Side-chain replacements in a minibinder against a HicB family antitoxin

The target is a type II toxin-antitoxin system HicB family antitoxin from Chloroflexota, or possibly one domain of it.

Target sequence: MAGMQVAQIAVVHSSEDGILDYALSLTCEYKREDGQWVGICRELGTSAYSEELEDAETQLAEAIKLQLDEMERLGYAEEYLEDNGVTPVPVDTHIGFSVVGAPVRA

Starting binder sequence: SLFIFRINPGFTLKDFGEEVKEYVKSGELTVENVAKLVVNGILQGISREEIIKELKKVEKDYPEVEYILKNLFPEEYQ

The two are predicted to dock like this:
């Protein structure tokens, strides 16, 4: 257990209409081994590694995205998520992620 | 499309309100930043209605929040 870091992440789906429709919560574990940070998504088994923790986190997030996109394309994402105890939660809010630097007007 | 970001387990409605205020104070009040807080809250079981109510409460002290509400929950503004 010593030397292991755990992070919760959200994976959010945005529809073509710019609505955040659902999200998942996933657990990522990071362990220092043989000069590398090794990251594993607990629920999906996805892994990534790097000399730097921040980079391992970034690479793991990209690997998760690719895995979910591929499972969706092949039509088994819903079954796989259910089998691993991951339940999507509806969000139903408007665009938040494509609007960069849009602060409140005075 | 899929977006991925770190969240805090045990995130409460009080935490949500405080984080929005911190974004105001730091100059980082953006639609994207608050949307991440909304998602975090919903994943922790906070209702959409509770989140909207809390944003309106923060707006009373920080009018900048109006823009966030209009973008994330436009149905609240006719």
């Amino acid at each position: 257990m010593a030397g292991m870091q755990v992070a919760q992440i959200a994976v959010v789906h945005s529809s073509e209409d710019g609505i955040l429709d659902y999200a998942l919560s996933l657990t990522c574990e990071y362990k220092r081994e043989d000069g590398q940070w090794v990251g594993i998504c607990r629920e999906l088994g996805t892994s990534a590694y790097s000399e730097e923790l921040e980079d391992a986190e970034t690479q793991l997030a990209e690997a998760i995205k690719l895995q979910l996109d591929e499972m969706e394309r092949l039509g088994y994402a819903e079954e796989y998520l259910e089998d691993n105890g991951v339940t999507p939660v509806p969000v139903d809010t408007h665009i938040g992620f494509s609007v960069v630097g849009a602060p409140v007007r005075a | 499309s899929l977006f991925i970001f770190r969240i805090n387990p045990g995130f409460t409605l009080k935490d949500f309100g405080e984080e929005v205020k911190e974004y105001v104070k730091s100059g980082e009040l953006t639609v994207e930043n608050v949307a991440k807080l909304v998602v975090n809250g919903i994943l922790q079981g906070i209702s959409r209605e509770e989140i909207i109510k809390e944003l309106k409460k923060v707006e009373k002290d920080y009018p900048e929040v109006e823009y966030i509400l209009k973008n994330l929950f436009p149905e609240e503004y006719q």

All structures and changes in binding described here are computed, and none is confirmed by experiment.

1. The first step changes binder serine 1 to methionine, leucine 2 to asparagine, isoleucine 7 to histidine and valine 39 to methionine. The predicted result is a large loss of affinity, so the starting design remains the parent, the best design so far. In it, Ser1 and Ile7 pair backbones with target Ser14 and Gln8, Leu2 packs against target Val11, His13, Lys65 and Leu68, and Val39 meets target Val12. The variant cannot be placed reliably, leaving the cause unresolved.

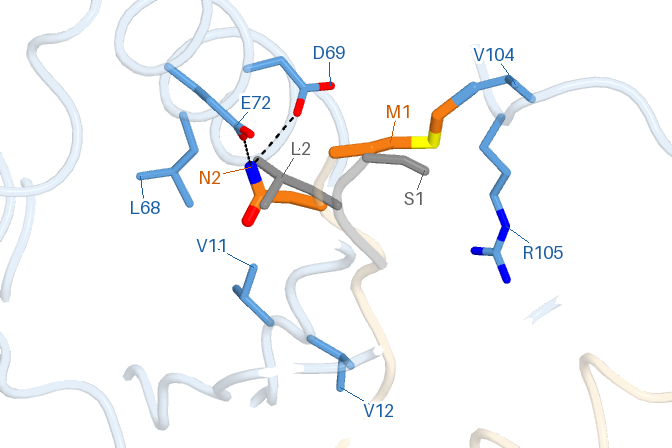
Binder leucine 2 to asparagine and serine 1 to methionine, with old side chains gray, new ones orange and target residues, including Val11, Val12 and Leu68, blue. In every panel, a dashed line is a polar contact in that particular model; only those that persist from model to model count as bonds in the text.

2. If asparagine 71 is changed to threonine, binding is expected to improve, and this variant becomes the parent. Both side chains only graze target His94 and Ile95, threonine also brushing Gly96. The neighbouring binder Leu72, however, now packs against target Thr93, suggesting that the benefit lies in how the fourth helix is seated.

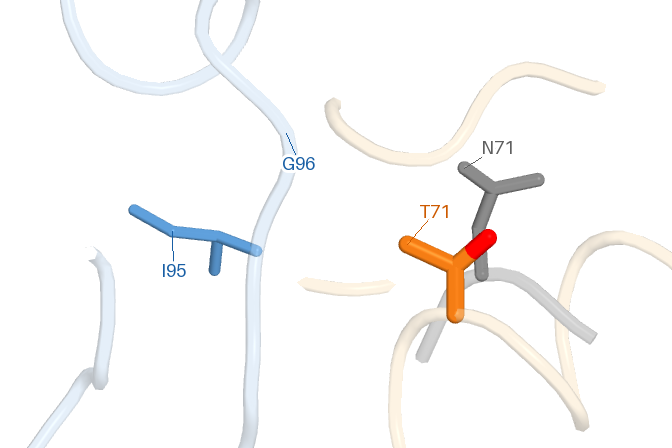
Asparagine 71 to threonine, with target Ile95 and Gly96.

3. With leucine 2 to asparagine, phenylalanine 3 to methionine, glutamate 32 to leucine and leucine 43 to phenylalanine, the modelled interaction keeps roughly its strength, and the parent stays. Asn2 gives up target His13, Lys65 and Leu68, Leu32 loses target Ala102, and Phe43 loses target Ala10. Met3 reaches target Leu20 and binder Val39 gains target Val91, so gains may offset losses.

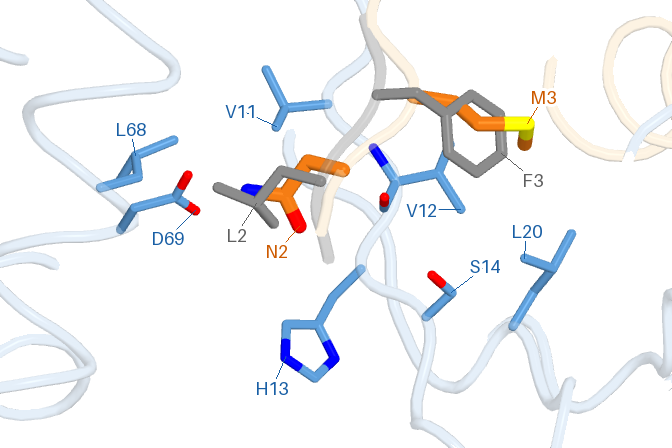
Leucine 2 to asparagine and phenylalanine 3 to methionine, with target Val11, Val12, Leu20 and Leu68.

4. Changing only phenylalanine 3 to methionine leaves a design predicted to bind much like the parent, which is retained. Methionine loses target Val99 but preserves the backbone hydrogen bond and packing with target Val12. An aromatic ring appears unnecessary here.

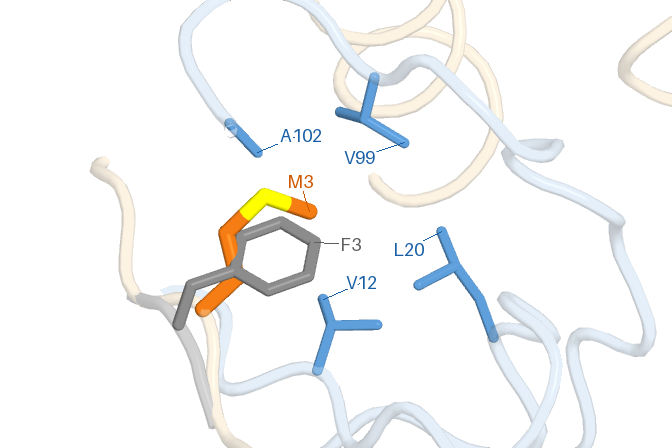
Phenylalanine 3 to methionine, with target Val12, Leu20 and Val99.

5. Isoleucine 7 to phenylalanine, glutamate 32 to tyrosine, valine 39 to phenylalanine and leucine 72 to asparagine are together predicted to leave the binder far less able to bind, and are discarded. No dependable complex emerges. Rings may crowd the sites of Ile7, against target Gln8 to Ala10, and Val39, against target Val12, while asparagine removes nonpolar surface facing target Thr93.

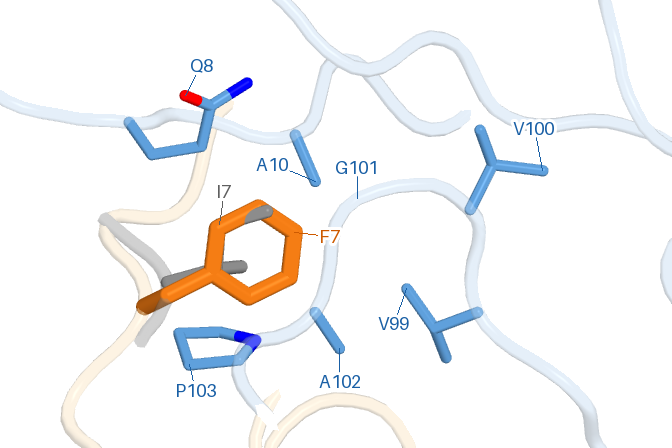
Isoleucine 7 to phenylalanine, with target Gln8, Ala10 and Val99 to Pro103.

6. The phenylalanine 73 to isoleucine variant is computed to bind about as tightly as the parent, which stands. This loop position loses its packing against target Thr93, and binder Leu72 its backbone hydrogen bond to target His94. The contacts do not explain why these losses cost so little.

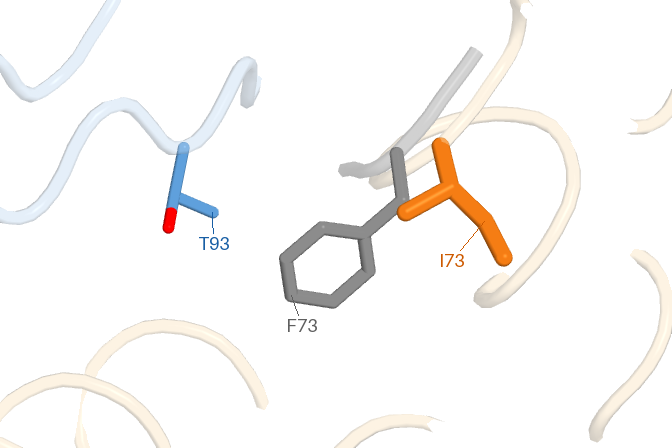
Phenylalanine 73 to isoleucine, with target Thr93.

7. For serine 1 to histidine, isoleucine 7 to leucine, alanine 35 to aspartate and isoleucine 42 to phenylalanine, the prediction is a large fall in affinity, and none is kept. His1, Leu7 and Phe42 preserve their predecessors' contacts, and Asp35 hydrogen-bonds to target Thr93. However, binder Val39 leaves target Val12, and Pro9 leaves target Gln8. A charge where alanine bordered the nonpolar target Leu20 and Ile95 may also be costly.

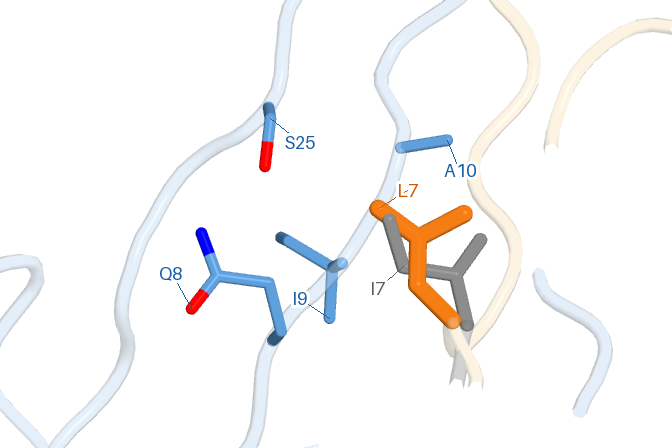
Isoleucine 7 to leucine, with target Gln8, Ile9, Ala10 and Ser25.

8. If phenylalanine 3 to methionine, valine 31 to proline, glutamate 32 to leucine and glycine 41 to alanine are introduced, predicted binding improves, and all pass into the new parent. Met3 trades target Val99 for Leu20, Pro31 keeps target Ile95, Leu32 leaves target Ala102 to graze Ile95, and binder Val39 gains target Val91. Ala41 makes no lasting contact but may steady the second helix, as alanine generally does relative to glycine. No single replacement can be credited, and Met3 alone was neutral.

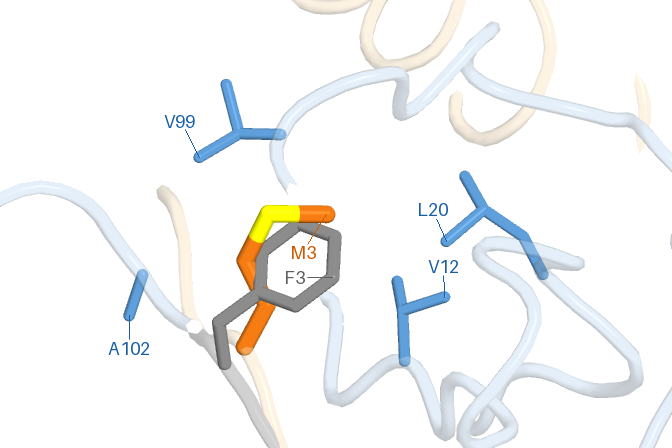
Phenylalanine 3 to methionine, with target Val12, Leu20, Val99 and Ala102.

9. With leucine 2 to tyrosine, the modelled interaction holds its strength, and the parent is unchanged. Tyrosine keeps target Val11, His13 and Leu68, adds packing with Tyr22 and Asp69, and hydrogen-bonds to target Tyr22 and Glu72. These gains may be cancelled by losing target Lys65 and the contact of binder Pro9 with target Gln8.

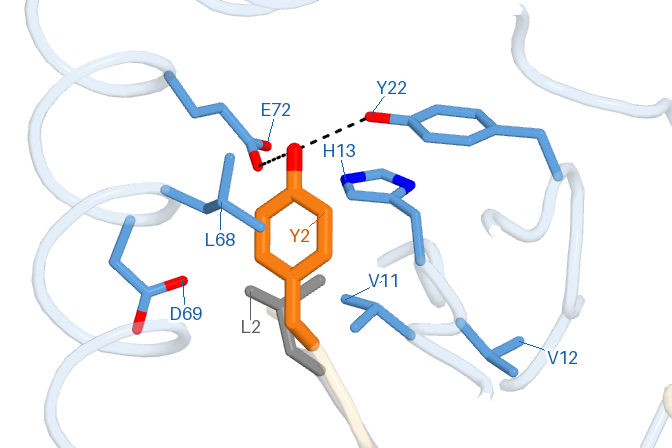
Leucine 2 to tyrosine, with target Val11, His13, Tyr22, Leu68 and Glu72.

10. Introducing serine 1 to alanine, leucine 32 to glutamine, alanine 35 to leucine and leucine 72 to glutamine gives a much weaker predicted binder, which is set aside. Ala1 keeps its backbone bonding, Gln32 loses touch with the target, and Leu35 packs against target Leu20 and Phe97. Gln72 forfeits the packing with target Thr93 and the backbone bond to His94, while binder Pro74 also leaves target His94. Loosening of this region plausibly contributes.

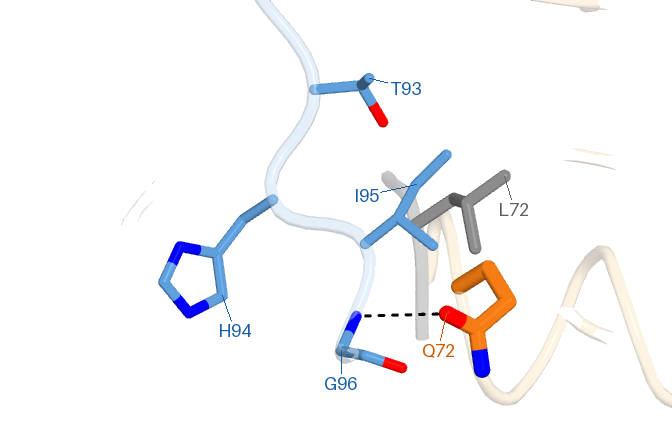
Leucine 72 to glutamine, with target Thr93 to Gly96.

11. Methionine 3 to glutamate, lysine 25 to glutamate, proline 31 to valine and threonine 71 to asparagine are expected to leave the design less able to bind, and are dropped. Glu3 keeps its backbone bond but no longer packs against target Val12 or Leu20, nonpolar partners ill suited to a carboxylate. Position 25 stays off the interface, and Val31 adds target Phe97. With Asn71 restored, binder Leu72 stops packing against target Thr93, mirroring step 2.

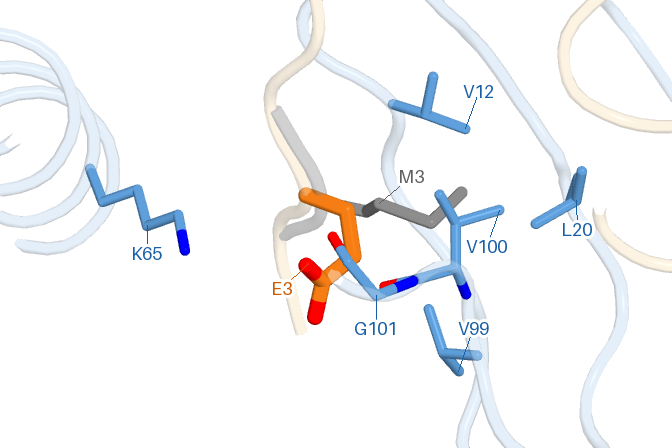
Methionine 3 to glutamate, with target Val12, Leu20 and Val99.

12. The variant with arginine 6 to tryptophan, leucine 32 to tyrosine, valine 38 to leucine and leucine 43 to methionine is computed to bind far less tightly, so the parent stays. Trp6 packs against target Ile9 and Glu57 but cannot make arginine's salt bridge to Glu57, a possible source of the loss. Leu38 gains packing with target Thr93, whereas Tyr32 makes no steady contact, Met43 loses target Leu24, and binder Phe5 stops packing against target Ala10.

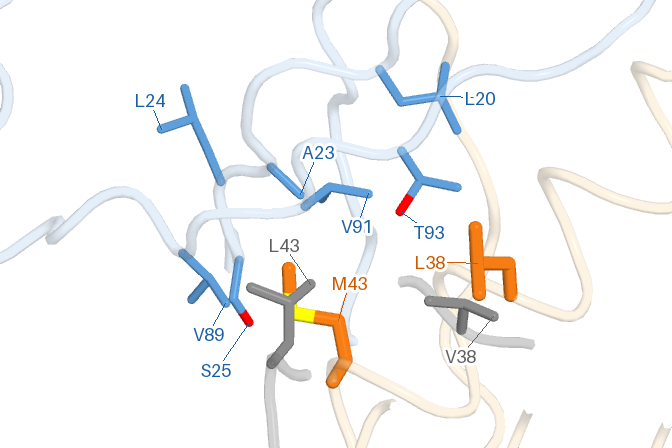
Leucine 43 to methionine and valine 38 to leucine, with target Ala23 to Ser25, Val89 and Thr93.

13. For phenylalanine 73 to valine, the prediction is a loss of affinity, and phenylalanine is kept. Like isoleucine, valine loses target Thr93, so that contact cannot be the whole explanation. Here binder Arg48 also releases target Asp92, and Met3 leaves target Leu20. The smaller side chain may support the surrounding structure less well, although the parent differs from that of step 6.

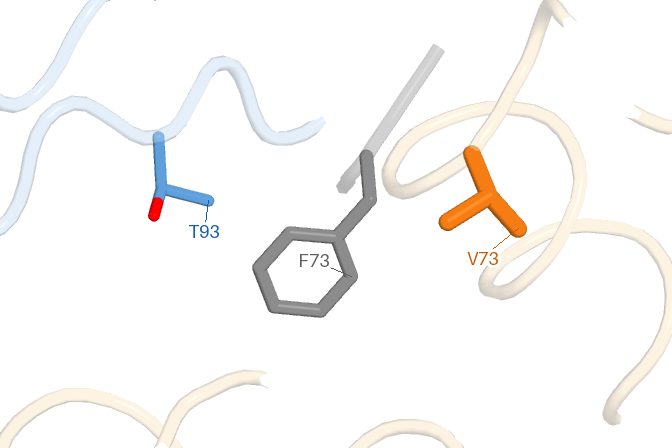
Phenylalanine 73 to valine, with target Thr93.

14. If arginine 48, in the third helix, is changed to lysine, binding is expected to stay about the same, and the parent is retained. Both side chains donate a hydrogen bond to the backbone of target Asp92, so either basic group appears adequate.

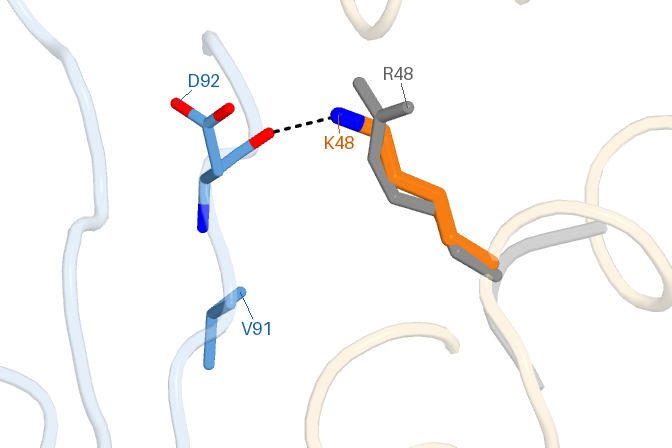
Arginine 48 to lysine, with target Val91 and Asp92.

15. With isoleucine 4 to valine, phenylalanine 5 to leucine, leucine 72 to threonine and proline 74 to leucine, the modelled interaction loses strength, and the parent stands. The smaller Val4 no longer reaches target Val11 or Ile64, and Leu5 stops packing against target Ala10. Thr72 preserves leucine's contacts, but Leu74 leaves target His94, and binder Leu43 loses target Ala10, Leu24 and Ser25. Thinner packing around the paired strands is a plausible cause.

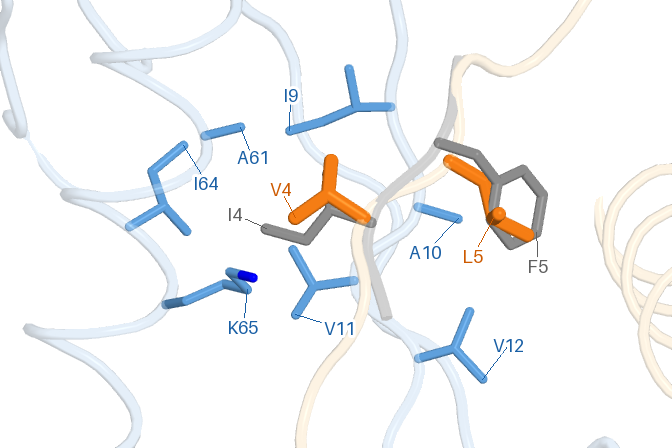
Isoleucine 4 to valine and phenylalanine 5 to leucine, with target Ile9 to Val12, Ala61 and Ile64.

16. Introducing serine 1 to alanine, proline 31 to threonine, valine 39 to tyrosine and glutamate 75 to proline yields a much weaker predicted binder, which is not kept. Tyr39 exchanges target Val91 for Leu20, Thr31 leaves target Ile95, and Pro75 no longer grazes target His94. The binder shifts, perhaps to accommodate the ring. Its Arg48 gains a salt bridge to target Asp92, but Ile4 and Ile42 lose target Ile64 and Val91, respectively.

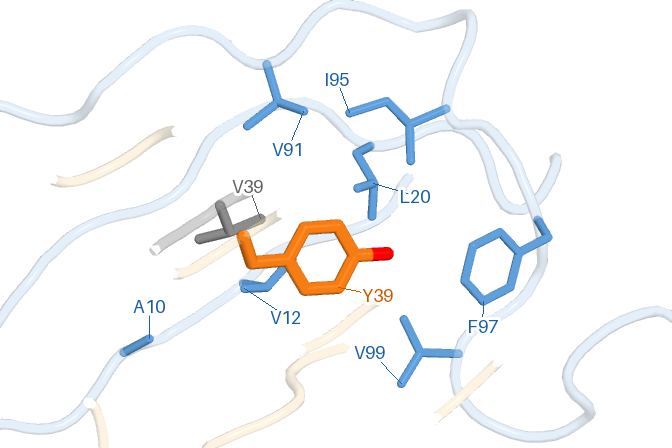
Valine 39 to tyrosine, with target Val12, Leu20, Val91 and Ile95.

The best design is that of step 8, which combines Met3, Pro31, Leu32 and Ala41 with Thr71 from step 2. It has a confidently modelled interface and is predicted to bind far better than the starting design.

Final binder sequence: SLMIFRINPGFTLKDFGEEVKEYVKSGELTPLNVAKLVVNAILQGISREEIIKELKKVEKDYPEVEYILKTLFPEEYQ

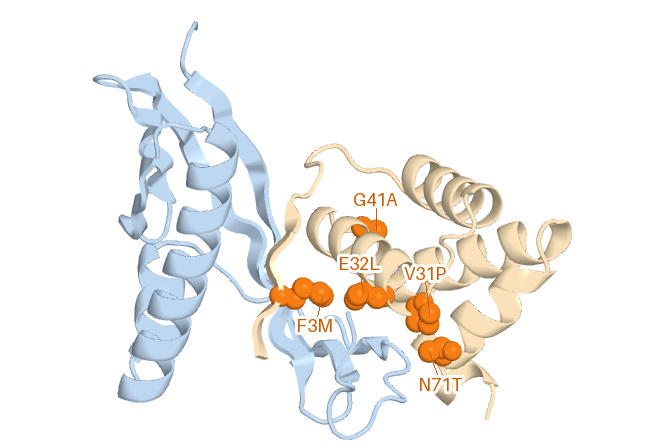
The final complex, with the target pale blue, the binder pale orange and side chains that differ from the start as orange spheres.

The predictions favor a binder whose first seven residues pair their backbone with target Gln8 to Ser14. Along this stretch they favor methionine or phenylalanine at position 3 against target Val12, full-sized hydrophobic residues at 4 and 5, arginine at 6 facing target Glu57, and isoleucine at 7. Position 2 accepts leucine or tyrosine.

In the second helix, the favored surface is nonpolar: binder Pro31 on target Ile95, Val39 and Ile42 around target Val91, and Leu43 over target Ala23 to Ser25. Target Asp92 to His94 is best met by a basic residue at 48 and by Leu72, Phe73 and Pro74, with threonine at 71. Valine at 73 is disfavored. Acidic residues at 3 or 35, larger residues at 39 and amides at 72 also seem best avoided, although each was tested only alongside other replacements.